Biochemist: A tryptophan stands out on a β-strand of our target, the bacterial DNA-binding transcriptional activator DecR. How does the starting nanobody meet it?

Target: MAKHDAASEPLDKFDRAILDLVQRDNTTPLRLMAEQVNLSTAAVQRRIKRMEERGVITGNVAIVDPTAVGRPITIIVEVMAERTSIEALEAMKAHFAVPEVQQCYYVTGEVDFVLVLTVASMQEYQALARRLFAENANVTWFKTIVALDRVKVGLDVPSMPGH

Starting nanobody: QVQLQESGGGLVQPGGSLRLSCAASGFHEIIVSESWVRQAPGEGREWVSSIDWDTGKTYYADSVKGRFTIARDNVKNTLYLLMDSLKSDDTAVYYCAKLAIDPGYLEYRKYWGQGTQVTVSS

Predicted complex (target, then binder):
Amino acid sequence: MAKHDAASEPLDKFDRAILDLVQRDNTTPLRLMAEQVNLSTAAVQRRIKRMEERGVITGNVAIVDPTAVGRPITIIVEVMAERTSIEALEAMKAHFAVPEVQQCYYVTGEVDFVLVLTVASMQEYQALARRLFAENANVTWFKTIVALDRVKVGLDVPSMPGH
Amino acid sequence: QVQLQESGGGLVQPGGSLRLSCAASGFHEIIVSESWVRQAPGEGREWVSSIDWDTGKTYYADSVKGRFTIARDNVKNTLYLLMDSLKSDDTAVYYCAKLAIDPGYLEYRKYWGQGTQVTVSS
Repeated sequence: MAKHDAASEPLDKFDRAILDLVQRDNTTPLRLMAEQVNLSTAAVQRRIKRMEERGVITGNVAIVDPTAVGRPITIIVEVMAERTSIEALEAMKAHFAVPEVQQCYYVTGEVDFVLVLTVASMQEYQALARRLFAENANVTWFKTIVALDRVKVGLDVPSMPGH
Repeated sequence: QVQLQESGGGLVQPGGSLRLSCAASGFHEIIVSESWVRQAPGEGREWVSSIDWDTGKTYYADSVKGRFTIARDNVKNTLYLLMDSLKSDDTAVYYCAKLAIDPGYLEYRKYWGQGTQVTVSS
């Protein structure tokens, strides 16, 4: 019977190796993972469950090709806000939390937000930009950057230190 | 140099009406839409209404639907906000805004006037 790890214990090398495998293919059989990381299948399974319970693994979802589902246009939008109080920025963050926005970052530099959108057409984008930016009283400027190619798009995070 | 000037504000009793006007000059960019925004004392700006330049389609915040009408007079090149059934909650400085695009860079910029005060007395 494996010991219960203490709460907030740092990830060890086995946890990190498992994270690399599941980020590449979450359907990798436990047996294959166990062989690659030199643990028993039971130990791998317990570590995965613990990482899910602790919030290290925040979700298990399929990755979809936007073009295949009729959303071939990726747009990056840079946005400048007029008011930067805590309340105003939190309202903008909430306003931008819509399905067409794949990513939204509050950033350093000359702009305040960078958004990544996927849309079916430029016509859809114009309607969306009206709602998110034109009708947003705190937006003073925005710039539309249409991606010509999705060269590398992913959410995987290198978990191994010193690599 | 872009200039936007609002007028038509004033003091009105609850239930009253006002018409705000916005005159514009000095635009070198393409106008995409025109809008009214308001700011009550101690609050952030609140979008009120917009009209698309090319289609004339109008949009309203829920707080003003059925009471306010945005309109454009193309002969006078003037944007209007017709406000009916005014409430104390409508007390604010009202700003005219125009969204312009530089199509070479797909850059959108809002231009604002100095505002006109609307006060709905209790």

Structural biologist: That is Trp141, numbering each chain sequentially rather than by an antibody scheme. The binder's CDR3 loop pairs with that strand, backbone to backbone, while framework and CDR2 residues reach the target's Glu82, Arg83, Arg130 and Glu135. All structures and outcomes here come from computation, not measurement.

Biochemist: The starting design is our template. Its Glu107 lies against that tryptophan, so what does E107D do?

Structural biologist: Predicted affinity decreases sharply, and the mutant has no reliable placement on the target. Aspartate keeps the charge but is a methylene shorter, which suggests that reach matters here.

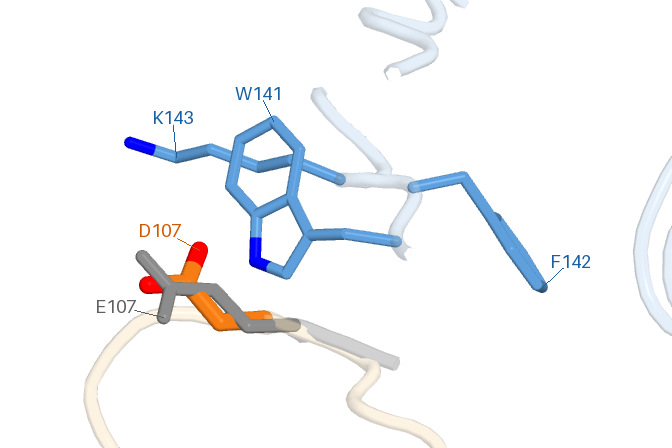
E107D near target Trp141, Phe142 and Lys143, with the old side chain gray, the new one orange and target residues blue. Each close-up shows one of several predicted models, with close polar atoms joined by dashes; a bond that most other predictions lack is treated as absent in the text.

Biochemist: What about D52L with K110R? In the binder, Asp52 grazes the target's Arg130, while Lys110 hydrogen-bonds to the target backbone at Phe133, Ala134, Asn136 and Val139.

Structural biologist: The pair is predicted to be very harmful, leaving no trustworthy pose. Lysine's compact ammonium group probably fits among those backbone carbonyls better than arginine's broad guanidinium, though D52L may also contribute.

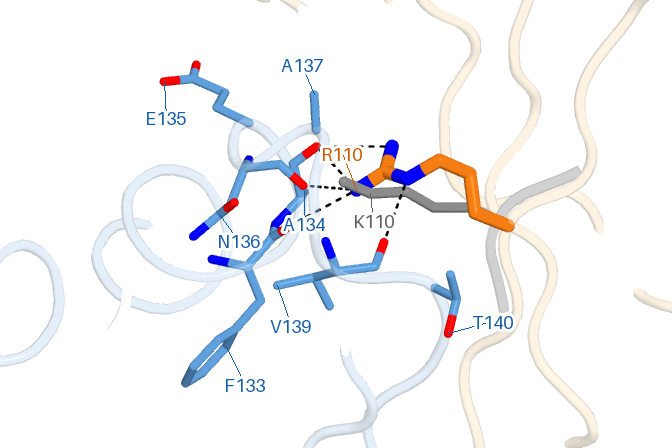
K110R beside the target stretch from Phe133 to Thr140.

Biochemist: And D52E alone, at that same CDR2 position on the edge of target Arg130?

Structural biologist: It comes out ahead in the prediction and becomes the template. Glu52 still only brushes the arginine. A longer acid might approach the positive charge more easily, but the contacts show no clear cause.

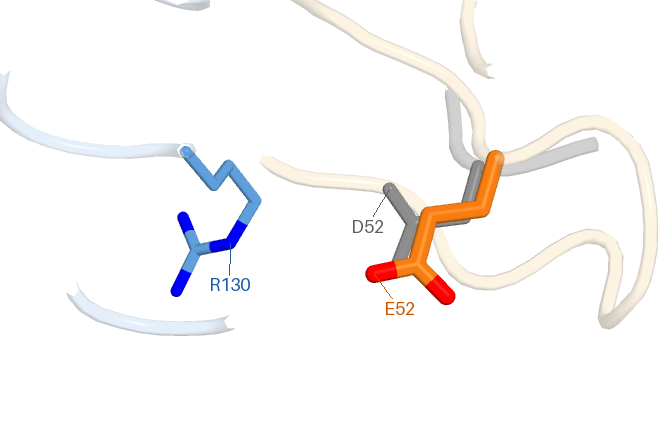
D52E near target Arg130.

Biochemist: Binder Tyr108 rests against target Phe142, and their backbones hydrogen-bond. How does Y108I fare?

Structural biologist: It is predicted to weaken binding greatly, and the complex becomes uncertain. Isoleucine is hydrophobic and suits strands, so the likely loss is the ring's broad packing surface.

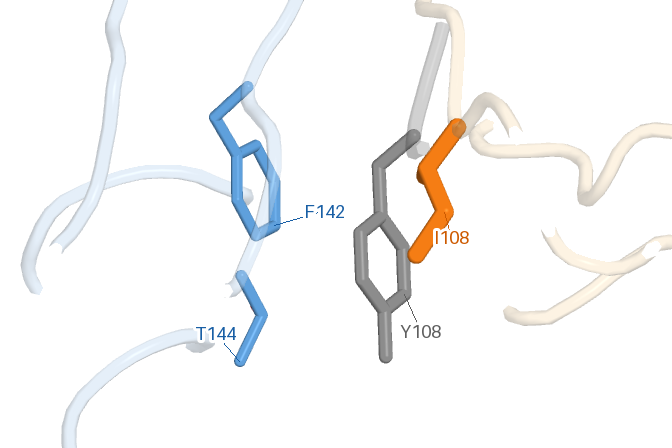
Y108I laid onto the template's pose, with target Phe142 and Thr144.

Biochemist: A100V and D102N come together in CDR3, where neither original residue keeps steady contact with the target. What happens?

Structural biologist: Predicted affinity increases, so both join the template. Neither new residue makes a lasting contact, but binder Glu107 trades a salt bridge with target Lys143 for a hydrogen bond to Trp141. The loop may settle differently, though neither mutation can be credited separately.

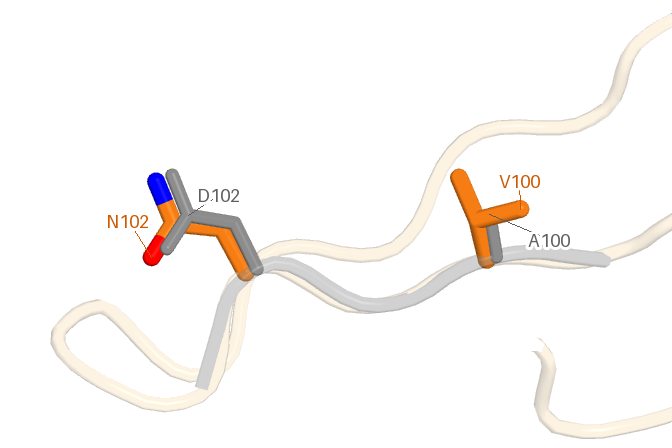
A100V and D102N, with no target residue close enough to draw.

Biochemist: Binder Glu107 now bonds to and leans on target Trp141, and Tyr108 still meets Phe142. What of E107M with Y108L?

Structural biologist: That mutant is far inferior by the score, with no dependable pose. It gives up both a carboxylate and an aromatic ring, and plain hydrophobic side chains apparently cannot replace the pair.

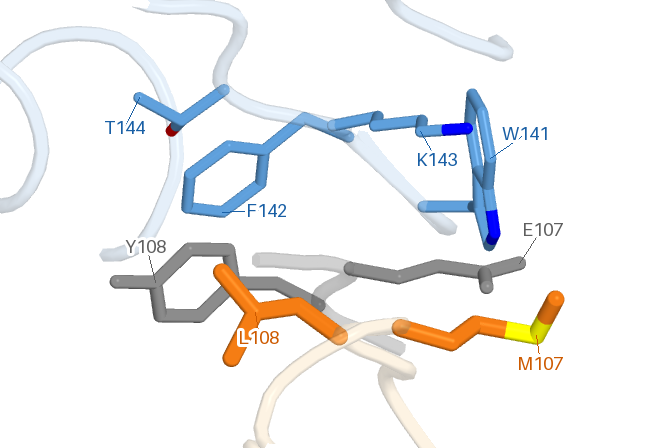
E107M and Y108L laid onto the template's pose, with target Trp141 through Thr144.

Biochemist: Binder Leu99 touches target Phe142 too. What does L99G give?

Structural biologist: A large drop in predicted affinity, and no convincing docking. Glycine removes the hydrophobic side chain and adds flexibility at the base of CDR3, and either could unsettle the interface.

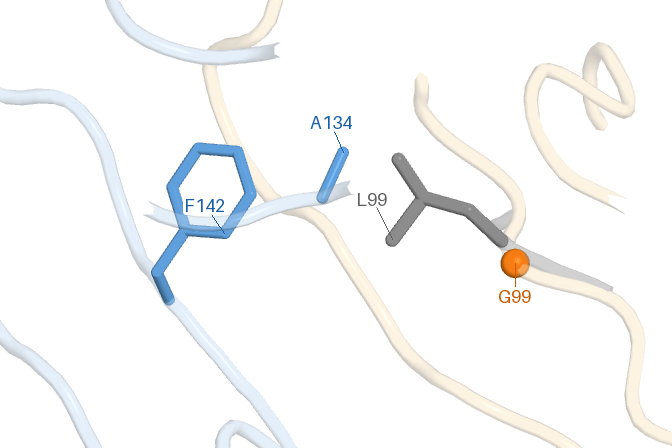
L99G near target Ala134 and Phe142.

Biochemist: Take S50D with Y108N. Binder Ser50, in CDR2, hardly reaches target Glu135, and Tyr108 has its contacts with Phe142.

Structural biologist: This one comes out far behind in the prediction. Asn108 keeps the backbone bond and still touches Phe142. Binder Asp50 and Glu52 gain salt bridges to target Arg130, and Glu107 swaps its Trp141 hydrogen bond for the Lys143 bridge. However, Asp50 sits close to the negative Glu135. That repulsion, the missing ring, or both may outweigh the new bridges.

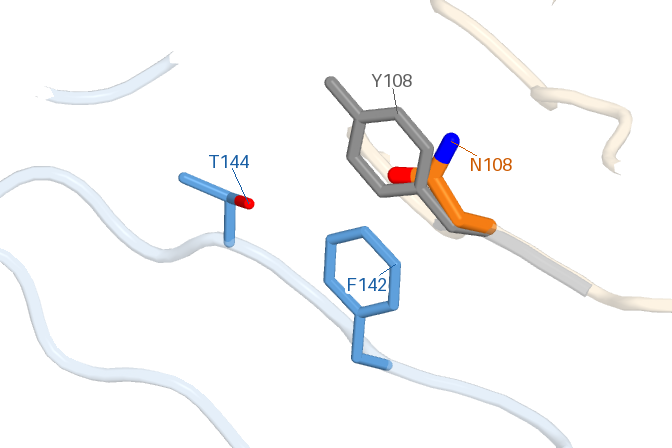
Y108N with target Phe142 and Thr144.

Biochemist: Over in CDR1, Ile31 has no consistent target contact. Does I31T matter?

Structural biologist: It is predicted to be harmless, without a gain, so the template stays. Thr31 is likewise off the interface, which probably explains this, although binder Lys110 loses its packing against target Val139.

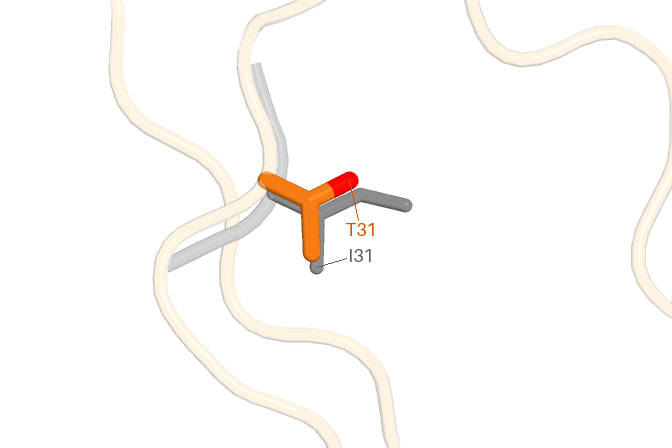
I31T, with no target residue near enough to show.

Biochemist: What if E107Y replaces the glutamate that hydrogen-bonds to target Trp141?

Structural biologist: It is predicted to weaken binding severely, and no reliable pose emerges. A ring beside a tryptophan does not guarantee stacking. Taken with aspartate's result, this suggests the position needs both glutamate's length and its charge.

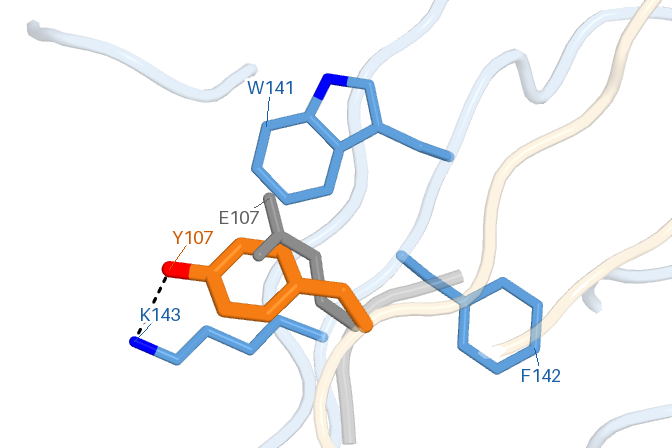
E107Y near target Trp141, Phe142 and Lys143.

Biochemist: How about Y105R with R109Y? Binder Tyr105 skims target Lys143 and Thr144, and Arg109 lies against Trp141.

Structural biologist: Predicted affinity decreases. Tyr109 still contacts Trp141, but Arg105 brings positive charge near Lys143. Binder Glu107 bridges to that lysine and loses its Trp141 hydrogen bond, and binder Trp112 leaves target Ala137. Repulsion is a plausible cause, though losing Arg109 may count too.

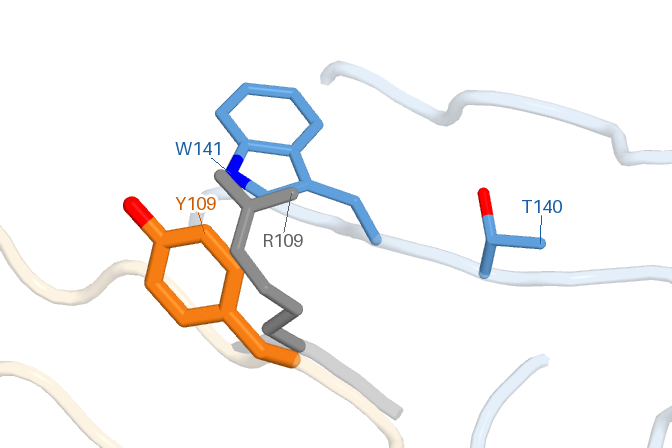
R109Y with target Thr140 and Trp141.

Biochemist: And E107F with Y108L, changing the residues that face target Trp141 and Phe142?

Structural biologist: They are predicted to be strongly harmful, and the binder's placement is unresolved. A ring at 107 apparently cannot make up for removing the glutamate and the neighboring tyrosine.

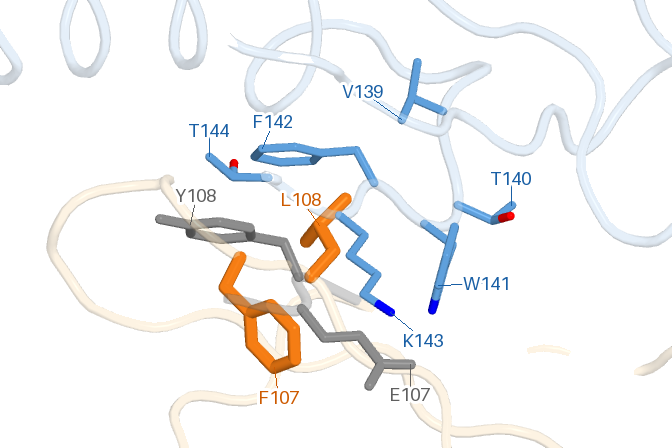
E107F and Y108L along target Val139 through Thr144.

Biochemist: Binder Leu106 sits against target Thr144 and pairs with its backbone. What does L106T do together with R109F, at the arginine beside Trp141?

Structural biologist: The mutant is inferior by the score. Thr106 keeps the backbone bond but packs against Lys143 instead, Phe109 stays on Trp141, and Glu107 loses its hydrogen bond there. Both mutants with a ring at 109 fall behind, hinting that arginine suits it better, but each carries another mutation.

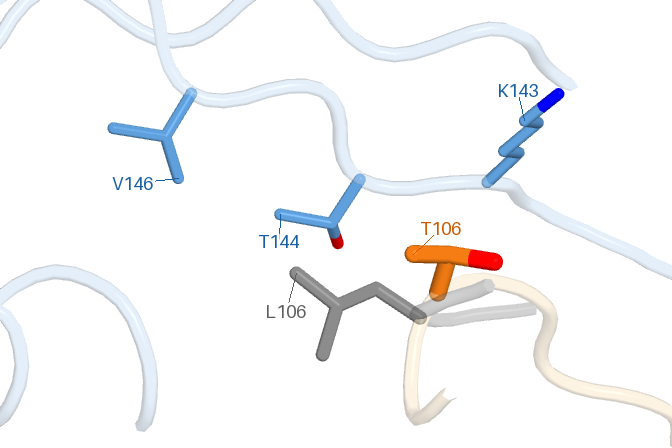
L106T with target Lys143, Thr144 and Val146.

Biochemist: Glu34 in CDR1 has no regular partner on the target. What about E34D?

Structural biologist: Predicted affinity is about unchanged, and the template keeps glutamate. Asp34 finds no partner either. Binder Trp112 loses its contact with target Ala137, which suggests that contact is minor.

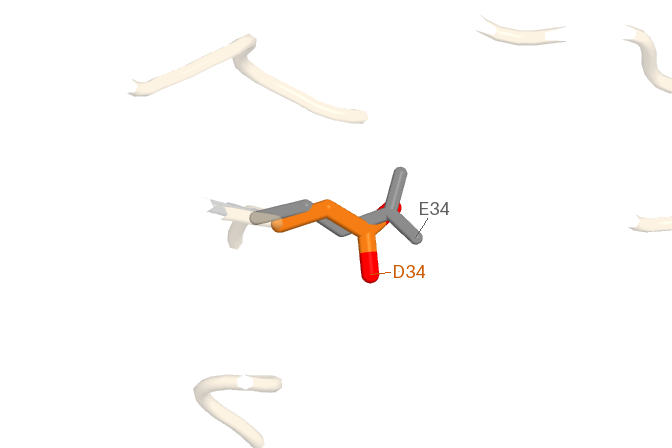
E34D, with no target residue within drawing range.

Biochemist: Gly104 in CDR3 also lacks a steady contact. How does G104E compare?

Structural biologist: It is predicted to strengthen binding and is carried into the template. Glu104 makes no stable contact, while the binder loses Glu107's hydrogen bond to Trp141 and Trp112's packing with Ala137. The contacts don't explain the gain, although replacing glycine might stiffen the loop.

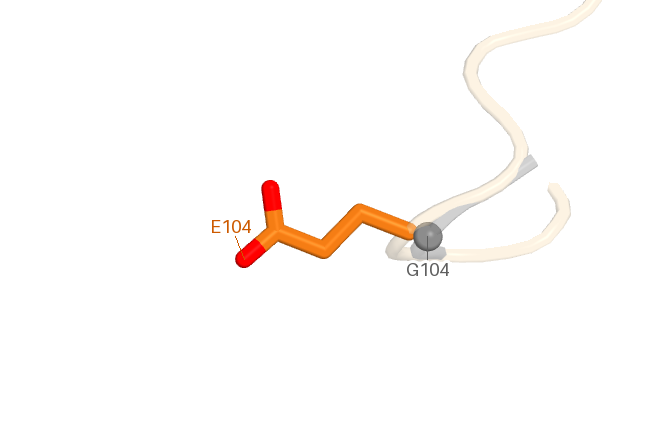
G104E, with no target residue close enough to appear.

Biochemist: Consider E29L in CDR1 with V100T in CDR3, both at residues without lasting target contacts.

Structural biologist: They come out about level in the prediction and are not kept. Neither new side chain engages the target, and threonine's resemblance to valine in shape may preserve the loop.

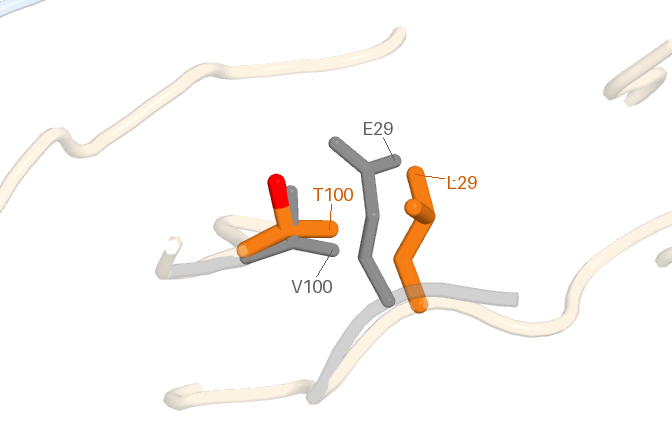
E29L and V100T, with no target residue near enough to draw.

Biochemist: Lys57 in CDR2 makes no persistent contact. Does K57S shift anything?

Structural biologist: It is roughly equal by the score, so the template stands. Ser57 also stays clear of the target, the likely reason, though binder Leu99 regains packing against target Phe142, a contact that comes and goes.

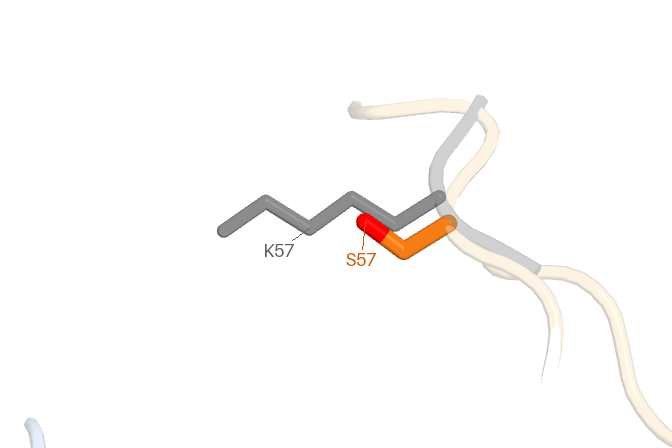
K57S, with no target residue close enough to show.

Biochemist: And W53A? That CDR2 tryptophan has no steady hold on the target.

Structural biologist: It is predicted to be harmless but no improvement, and is not adopted. Ala53 makes no steady contact, and Leu99 again picks up Phe142. The large ring seems to contribute little to this interface.

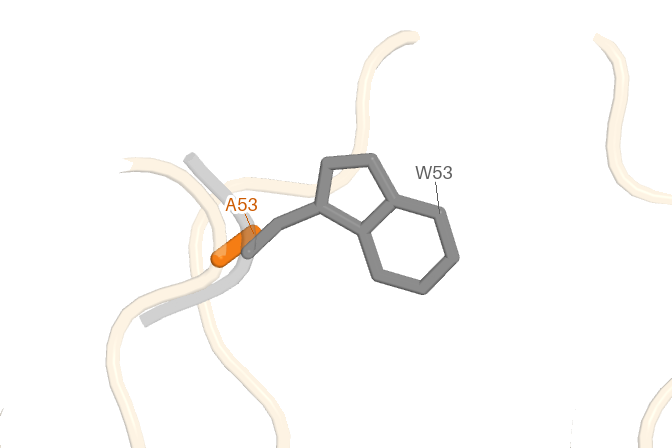
W53A, with no target residue near enough to appear.

Biochemist: Which design is best overall?

Structural biologist: The template carrying D52E, A100V, D102N and G104E. It comes out far ahead of the start in the prediction, with a confidently modelled interface.

Its sequence: QVQLQESGGGLVQPGGSLRLSCAASGFHEIIVSESWVRQAPGEGREWVSSIEWDTGKTYYADSVKGRFTIARDNVKNTLYLLMDSLKSDDTAVYYCAKLVINPEYLEYRKYWGQGTQVTVSS

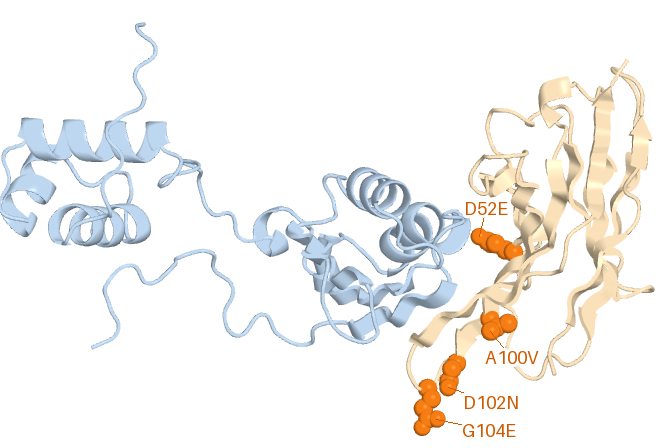
The whole final complex, with the target pale blue, the binder pale orange and side chains that differ from the start as orange spheres.

Biochemist: So what does this target want from a binder?

Structural biologist: The predictions favor a CDR3 strand whose Leu106, Tyr108 and Lys110 pair with the target backbone at Thr144, Phe142 and Thr140. The clearest side-chain preferences are glutamate at 107, reaching target Trp141 and Lys143, tyrosine's ring at 108 against Phe142, and leucine rather than glycine at 99. Paired mutations suggest, less firmly, keeping leucine at 106, arginine at 109 against Trp141, and lysine at 110 among the target's carbonyls. Outside CDR3, binder Arg45 forms a salt bridge with target Glu82, while Trp47 and Tyr59 rest on Glu135 and Arg130, though no mutant probes them.

The predictions disfavor shortening the acid at 107, making it aromatic, or removing the ring at 108, and possibly placing like charges beside target Glu135 or Lys143. The predicted gains come from keeping that core and adjusting nearby positions that scarcely touch the target.